Researcher: A phenylalanine on one helix, with a loop tyrosine nearby, marks this site on the anti-sigma factor antagonist from Treponema. The binder is a nanobody, numbered sequentially along its chain.

Target: MTITENKSSNSLELVISGRLDTGTAPELEAKLKQIDKDTQTLYLNLQNIQYISSAGLRVVLLAHKLMLPTGGKMIIRSPSAFTKQVLEATGMDSILTVE

Starting nanobody: QVQLVESGGGLVQAGGSLRLSCTASGRTSGTLYMAWFRQAPGKEREFLATVIWSNGKTYYMDSVKGRFTISRDKGKNTVYLQMDSLKPEDTAVYYCTAMLGGEDLPEYWGQGTQVTVSS

Predicted structure:
């Protein structure tokens, strides 16, 4: 798994590649816990994610929850068709903002 | 608990075919998807294909698209991987996995089945 950070004045984009599963999710979680408190918008760009498991979904939900106390938001970018089906099947599409 | 058991692996000549099966037993209600992975010696585990359990939609990595076909039989709680036009590079241990619904979204893995493709 690779994570690329694209920072602007009030936003952060994490471009994530590979798999989001039990073996890789902790790396993303560690990155999320280090996000500057001043971040207003967090983008998770999933265009290069081919597979997501329950552990990956929990980290995506964590990203959403981490942004709530600061009044910010988390936005998912470009999920694959499979990832979209998983988000719908778990009901997360009703909670998360997907672009 | 859910147990996943793969079968159908073995030795096959290049250009040949194999059909892998993975049967789920136990508390399998609420399965969201089942998928196939493989791992060659010294390499990272590789996702191959998945099927959404409720609607049967399938998704493939480009590396196997057109050669491998995933399918499911809901009545037998079984997912299949039909592997055609096999190459020596397909030699690996093949694993199935399942993700179930519910609050914890439990994930299960099989023990794997060896596929060896000789030239």
């Amino acid at each position: 798994m690779t994570i690329t950070e694209n920072k602007s004045s009030n936003s952060l984009e994490l471009v994530i590649s590979g798999r989001l599963d039990t073996g890789t999710a902790p790396e993303l979680e560690a990155k999320l816990k280090q996000i500057d408190k001043d971040t207003q918008t967090l983008y998770l760009n999933l265009q290069n994610i081919q597979y997501i498991s329950s552990a990956g979904l929990r980290v995506v939900l964590l990203a959403h929850k981490l942004m709530l106390p600061t009044g910010g938001k988390m936005i998912i970018r470009s999920p694959s068709a499979f990832t979209k089906q998983v988000l719908e099947a778990t009901g997360m599409d009703s909670i998360l903002t997907v672009e | 608990q859910v147990q996943l058991v793969e079968s159908g692996g073995g030795l096959v000549q290049a250009g040949g075919s194999l059909r892998l099966s993975c049967t789920a037993s136990g508390r399998t209600s609420g399965t969201l998807y089942m998928a196939w992975f493989r791992q060659a010696p010294g390499k990272e585990r590789e996702f191959l294909a998945t099927v959404i359990w409720s609607n049967g939609k399938t998704y493939y990595m480009d590396s196997v698209k057109g050669r491998f076909t995933i399918s499911r039989d809901k009545g037998k709680n079984t997912v299949y991987l039909q592997m055609d036009s096999l190459k020596p590079e397909d030699t690996a241990v093949y694993y199935c996995t399942a993700m179930l619904g519910g609050e914890d979204l439990p994930e299960y893995w099989g023990q794997g089945t060896q596929v060896t493709v000789s030239s």

How do they meet?

Modeller: The structures and outcomes here are computed, so real binding could differ. The nanobody's CDR2 lies against target Phe82 and Gln85, its CDR1 and framework meet target Tyr51, and its CDR3 reaches target Ser54 and Arg58.

Researcher: What does L105T do? CDR3's Leu105 rests on target Ser54 and Thr90, with a backbone hydrogen bond to Ser54.

Modeller: It brings a predicted gain and becomes the running best. Thr105 keeps the backbone bond but gives up the packing. Binder Glu107 trades its bond to target Ser54 for bonds to Thr22, so the smaller residue may let the loop resettle.

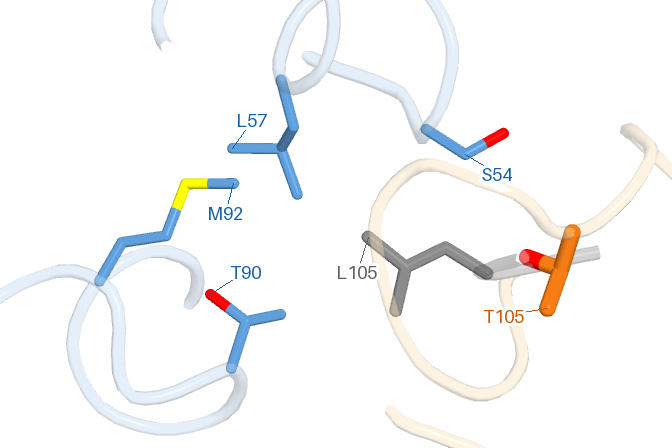
L105T near target Ser54, Leu57, Thr90 and Met92, with the old side chain gray, the new orange and the target blue. In every panel, a dashed line is a polar contact in that particular model; the description keeps to bonds found in a majority of the models.

Researcher: And L32K? CDR1's Leu32 only grazes target Ala89 and Thr90.

Modeller: The predicted loss is large, and no reliable pose emerges. A charge probably sits badly beside these small, uncharged residues.

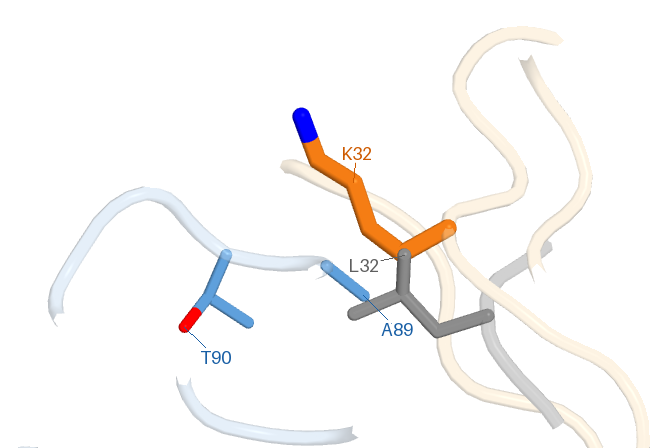
L32K beside target Ala89 and Thr90.

Researcher: CDR3's Glu107 now hydrogen-bonds to target Thr22 and Ser53. What about E107Q?

Modeller: The calculation strongly disfavors it. The pose shifts, Gln107 merely brushes target Tyr51, and binder Tyr33 loses its hydrogen bonds. A carboxylate likely accepts bonds from the target's hydroxyls and backbone better than an amide does.

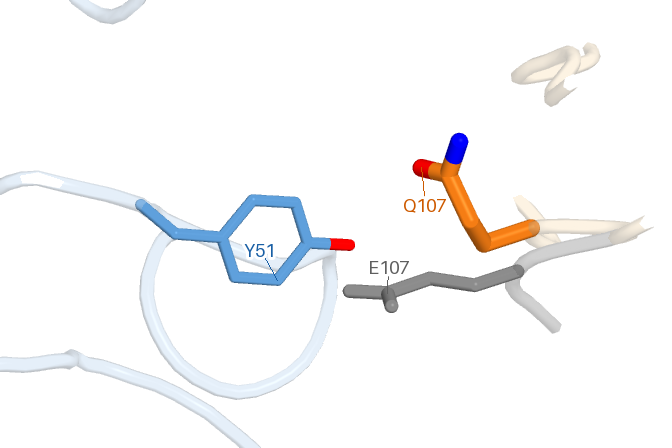
E107Q and target Tyr51, with the old binder laid onto the new pose.

Researcher: M99N changes a CDR3 methionine lying against target Ser53, Ser54, Leu57 and Val86. How does it fare?

Modeller: It gives a large predicted loss. Asn99 hydrogen-bonds to target Tyr51 and Ser54 but leaves Leu57 and Val86, while binder Tyr33 loses its bond to Tyr51. New polar bonds apparently cannot replace that nonpolar cover.

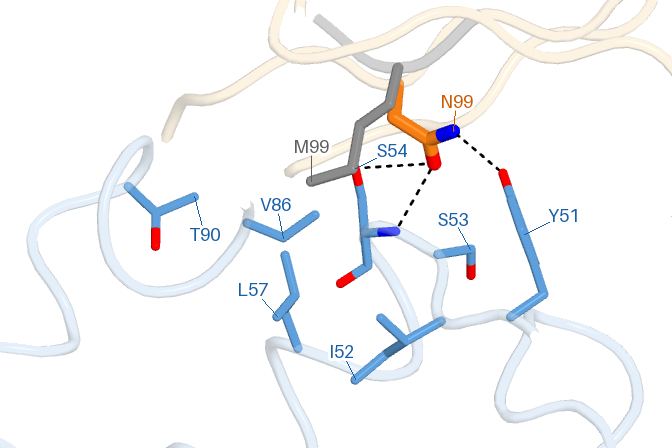
M99N among target Tyr51, Ser53, Ser54, Leu57 and Val86.

Researcher: Take Y33P, E103A and T105F together. CDR1's Tyr33 contacts target Tyr51, Phe82 and Val86, and hydrogen-bonds to Tyr51 and the Ile52 backbone. CDR3's Glu103 touches target Leu57, Arg58 and Met92, and Thr105 bonds to Ser54.

Modeller: This variant is heavily disfavored by the calculation and has no dependable pose. With three simultaneous edits, the blame cannot be assigned.

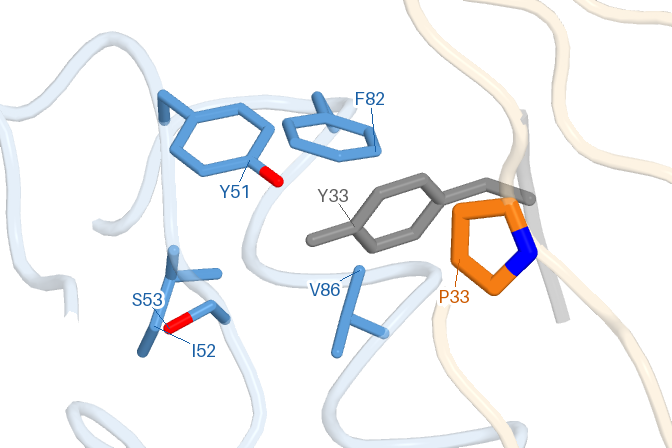
Y33P near target Tyr51, Phe82 and Val86, with the variant laid onto the earlier pose.

Researcher: What happens with T50P, where CDR2's Thr50 leans on target Phe82?

Modeller: The calculation favors it, so it joins L105T in the running best. Pro50 keeps the contact, and binder Phe47 now reaches Phe82 too. Proline's nonpolar ring may suit the aromatic surface better than a hydroxyl.

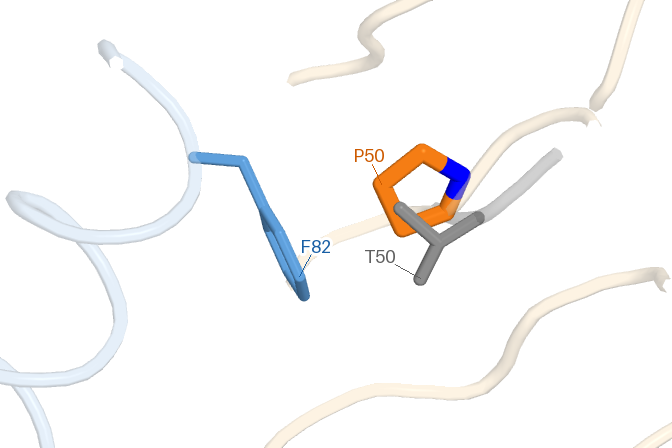
T50P against target Phe82.

Researcher: And Y33P alone, replacing the tyrosine that spans target Tyr51 and Phe82?

Modeller: The result is a large predicted loss. In a shifted pose, Pro33 touches target Phe82, Val86 and Ala89 but makes neither hydrogen bond. Proline lacks tyrosine's reach and hydroxyl, which plausibly hold the nanobody in place.

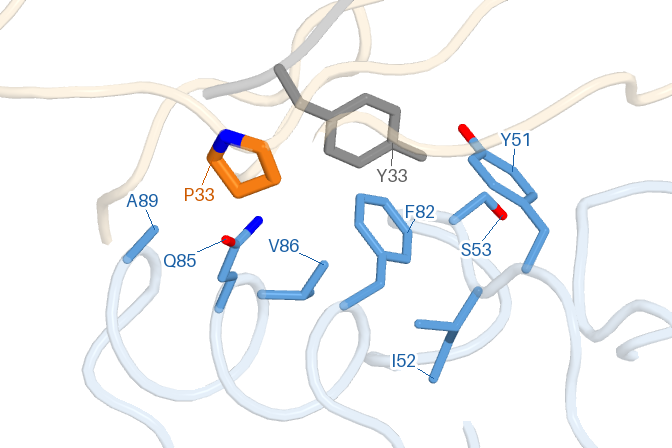
Y33P with target Tyr51, Phe82, Val86 and Ala89.

Researcher: CDR2's Tyr59 covers target Ala81, Phe82 and Gln85. What does Y59M change?

Modeller: It is disfavored by the calculation. Met59 retains only Phe82, and binder Phe47 slips off that ring. A narrow chain seems to cover too little of the helix.

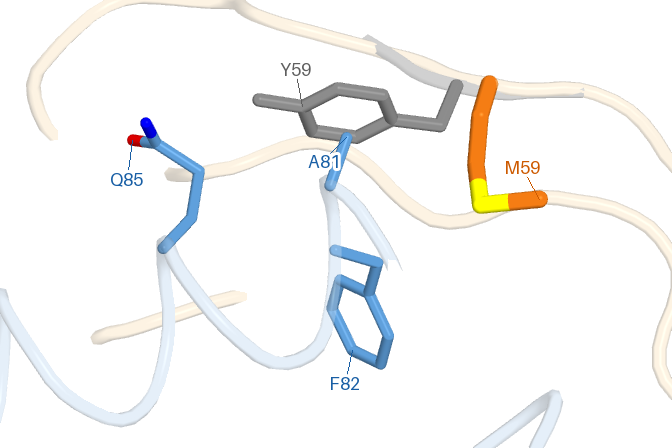
Y59M facing target Ala81, Phe82 and Gln85.

Researcher: How about Y33E, at the tyrosine bonded to target Tyr51 and Ile52?

Modeller: A large loss is predicted, with no convincing pose. Glutamate can accept hydrogen bonds, but it removes the ring and would presumably put a charge against target Phe82 and Val86.

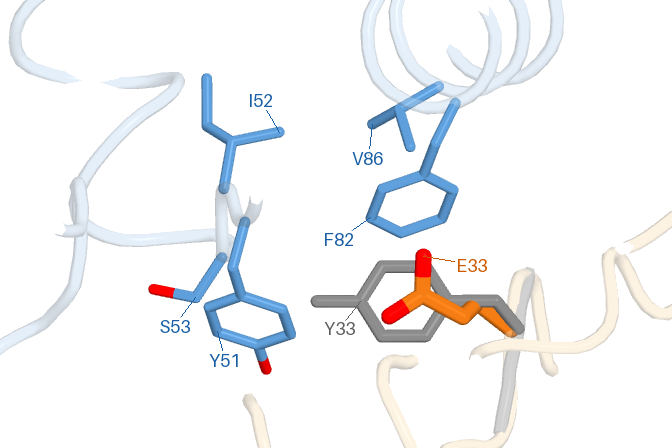
Y33E near target Tyr51, Ile52, Phe82 and Val86, with the variant laid onto the earlier pose.

Researcher: Consider L32T, Y33W and E107S. Binder Leu32 skims target Ala89 and Thr90, Tyr33 bridges target Tyr51 and Phe82, and Glu107 bonds to target Thr22 and Ser53.

Modeller: The calculation strongly disfavors the combination, and the pose is uncertain. Two hydrogen-bonding side chains change at once, so this cannot show whether tryptophan alone would fit.

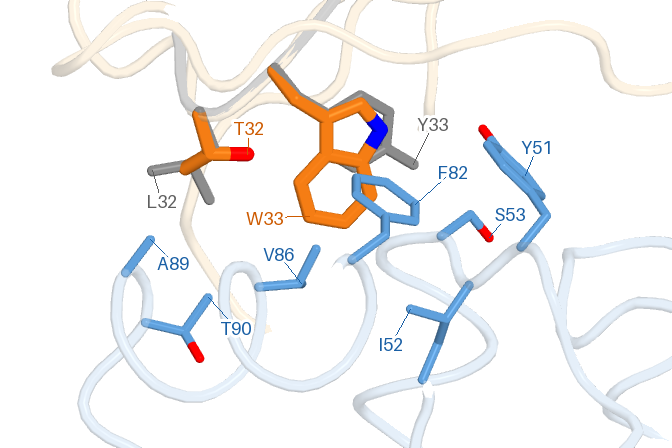
Y33W and L32T near target Tyr51, Phe82, Ala89 and Thr90, with the variant laid onto the earlier pose.

Researcher: What if Y59W replaces the tyrosine over target Ala81, Phe82 and Gln85?

Modeller: The prediction is essentially unchanged, and the running best keeps Tyr59. Tryptophan touches all three residues, though binder Phe47 loses target Phe82. A broad ring appears to matter more than the hydroxyl.

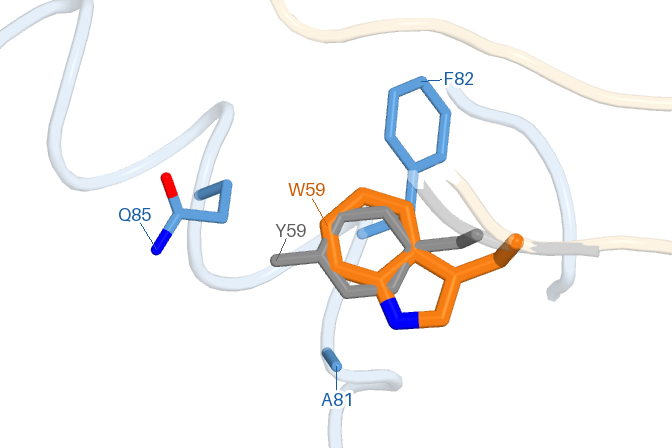
Y59W over target Ala81, Phe82 and Gln85.

Researcher: And Y59L, over those same three target residues?

Modeller: Here the predicted loss is large. Leu59 reaches only Phe82, suggesting that hydrophobicity without breadth falls short. The contacts do not explain why it fares worse than methionine.

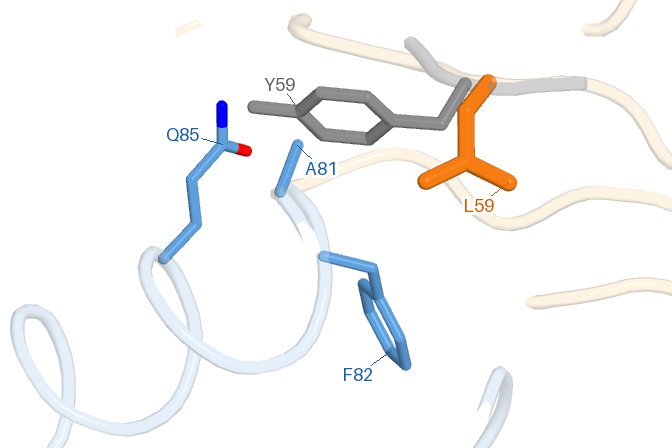
Y59L beside target Ala81, Phe82 and Gln85.

Researcher: What about G30S, L32I and D104N? CDR1's Gly30 has no stable target contact, Leu32 grazes target Ala89 and Thr90, and CDR3's Asp104 hardly meets target Arg58.

Modeller: Together they yield a predicted gain, and all enter the running best. Ile32 settles against Ala89 and Thr90, and binder Lys57 gains target Gln85. Ser30 and Asn104 add no contacts. Isoleucine's closer fit could be responsible, but this variant does not isolate it.

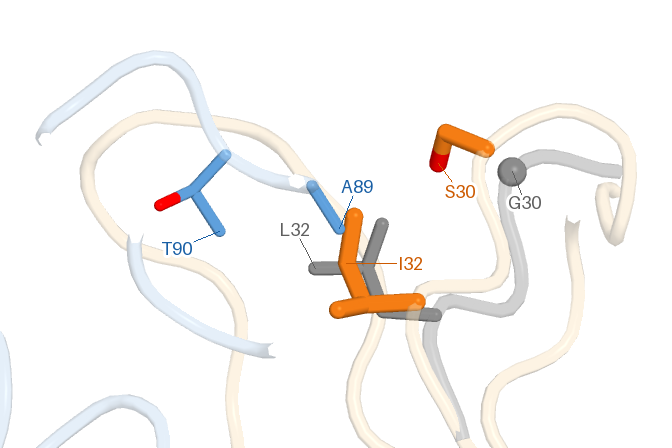
L32I and G30S, with target Ala89 and Thr90.

Researcher: In CDR2, Ile52 touches target Phe82 and Gln85, Asn55 hydrogen-bonds to that glutamine, and Lys57 rests against it. What follows from I52P, N55K and K57V?

Modeller: A large predicted loss follows, without a credible pose. Three partners of target Gln85 change, and proline may distort the loop, but their effects cannot be separated.

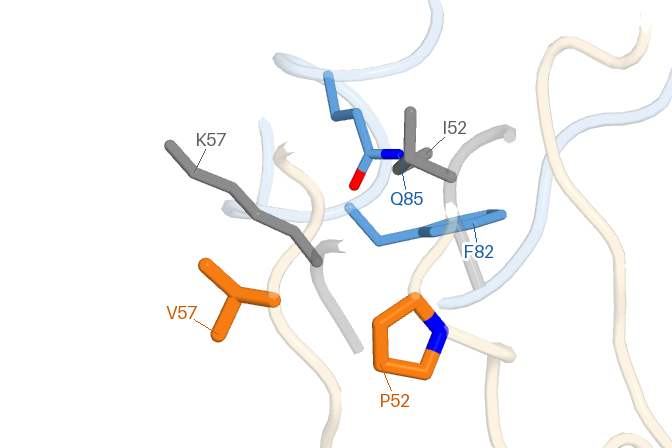
K57V and I52P near target Phe82 and Gln85.

Researcher: N104D restores aspartate where binder Asn104 brushes target Arg58. Does it matter?

Modeller: The calculation is about indifferent, so Asn104 stays. Asp104 forms a salt bridge with Arg58, perhaps offset by the cost of shedding water. This suggests the earlier gain owed more to the CDR1 edits.

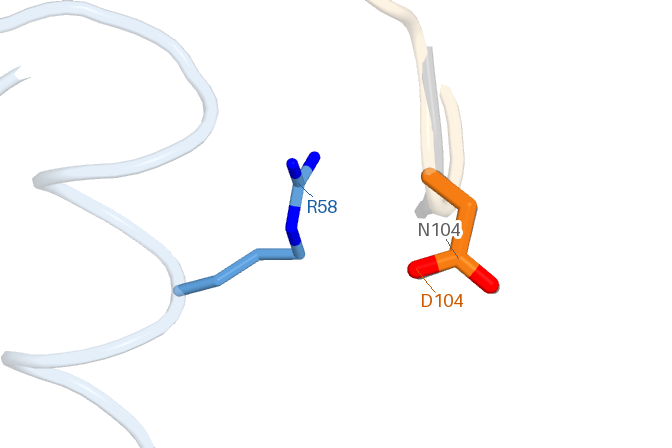
N104D beside target Arg58.

Researcher: And I52Y, where binder Ile52 sits against target Phe82 and Gln85?

Modeller: That is strongly disfavored by the calculation. Tyr52 bonds to the backbone of target Gln85 but leaves Phe82, and binder Asn55 loses its bond to Gln85. The ring is probably too bulky for this spot.

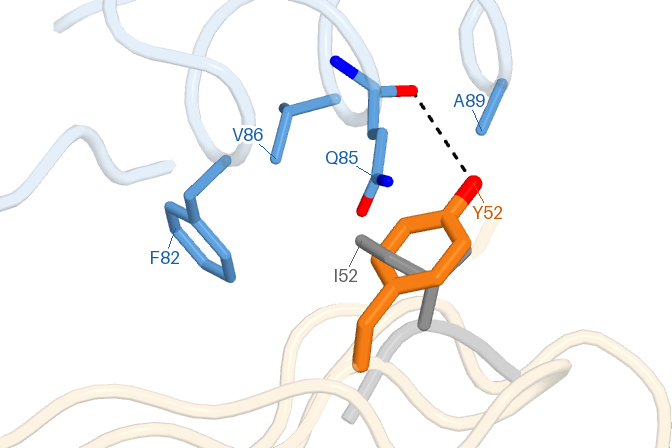
I52Y with target Phe82, Gln85, Val86 and Ala89.

Researcher: Which design is best overall?

Modeller: The one carrying G30S, L32I, T50P, D104N and L105T, a large predicted gain over the start with a confidently modelled interface.

Its sequence: QVQLVESGGGLVQAGGSLRLSCTASGRTSSTIYMAWFRQAPGKEREFLAPVIWSNGKTYYMDSVKGRFTISRDKGKNTVYLQMDSLKPEDTAVYYCTAMLGGENTPEYWGQGTQVTVSS

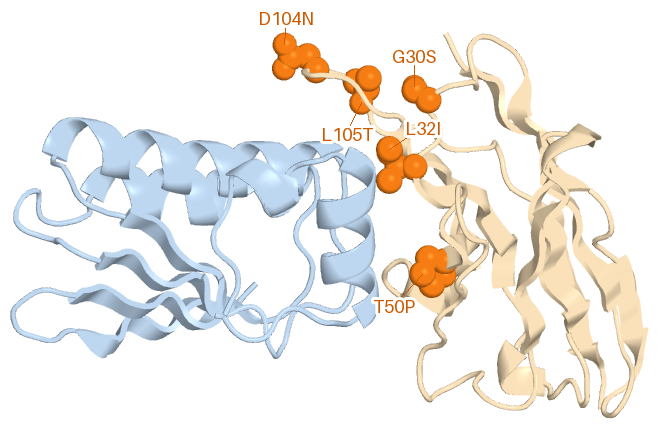
The final complex, with the target pale blue, the binder pale orange and the changed side chains as orange spheres.

Researcher: So what does this target want from a binder?

Modeller: The predictions favor nonpolar cover around target Phe82, supplied by binder Phe47, Pro50, a compact Ile52 and a broad aromatic at 59. They favor binder Tyr33 for its ring and its bonds to the target's Tyr51 loop, and an uncharged residue such as Ile32 beside target Ala89 and Thr90. In CDR3 they prefer nonpolar Met99, threonine over leucine at 105, and the Glu107 carboxylate facing target Thr22 and Ser53.

They argue against lysine at binder position 32, proline or glutamate at 33, a bulky ring at 52, methionine or leucine at 59, and amides at 99 or 107. In these variants, a new hydrogen bond does not make up for lost packing, and an added salt bridge brings no predicted benefit.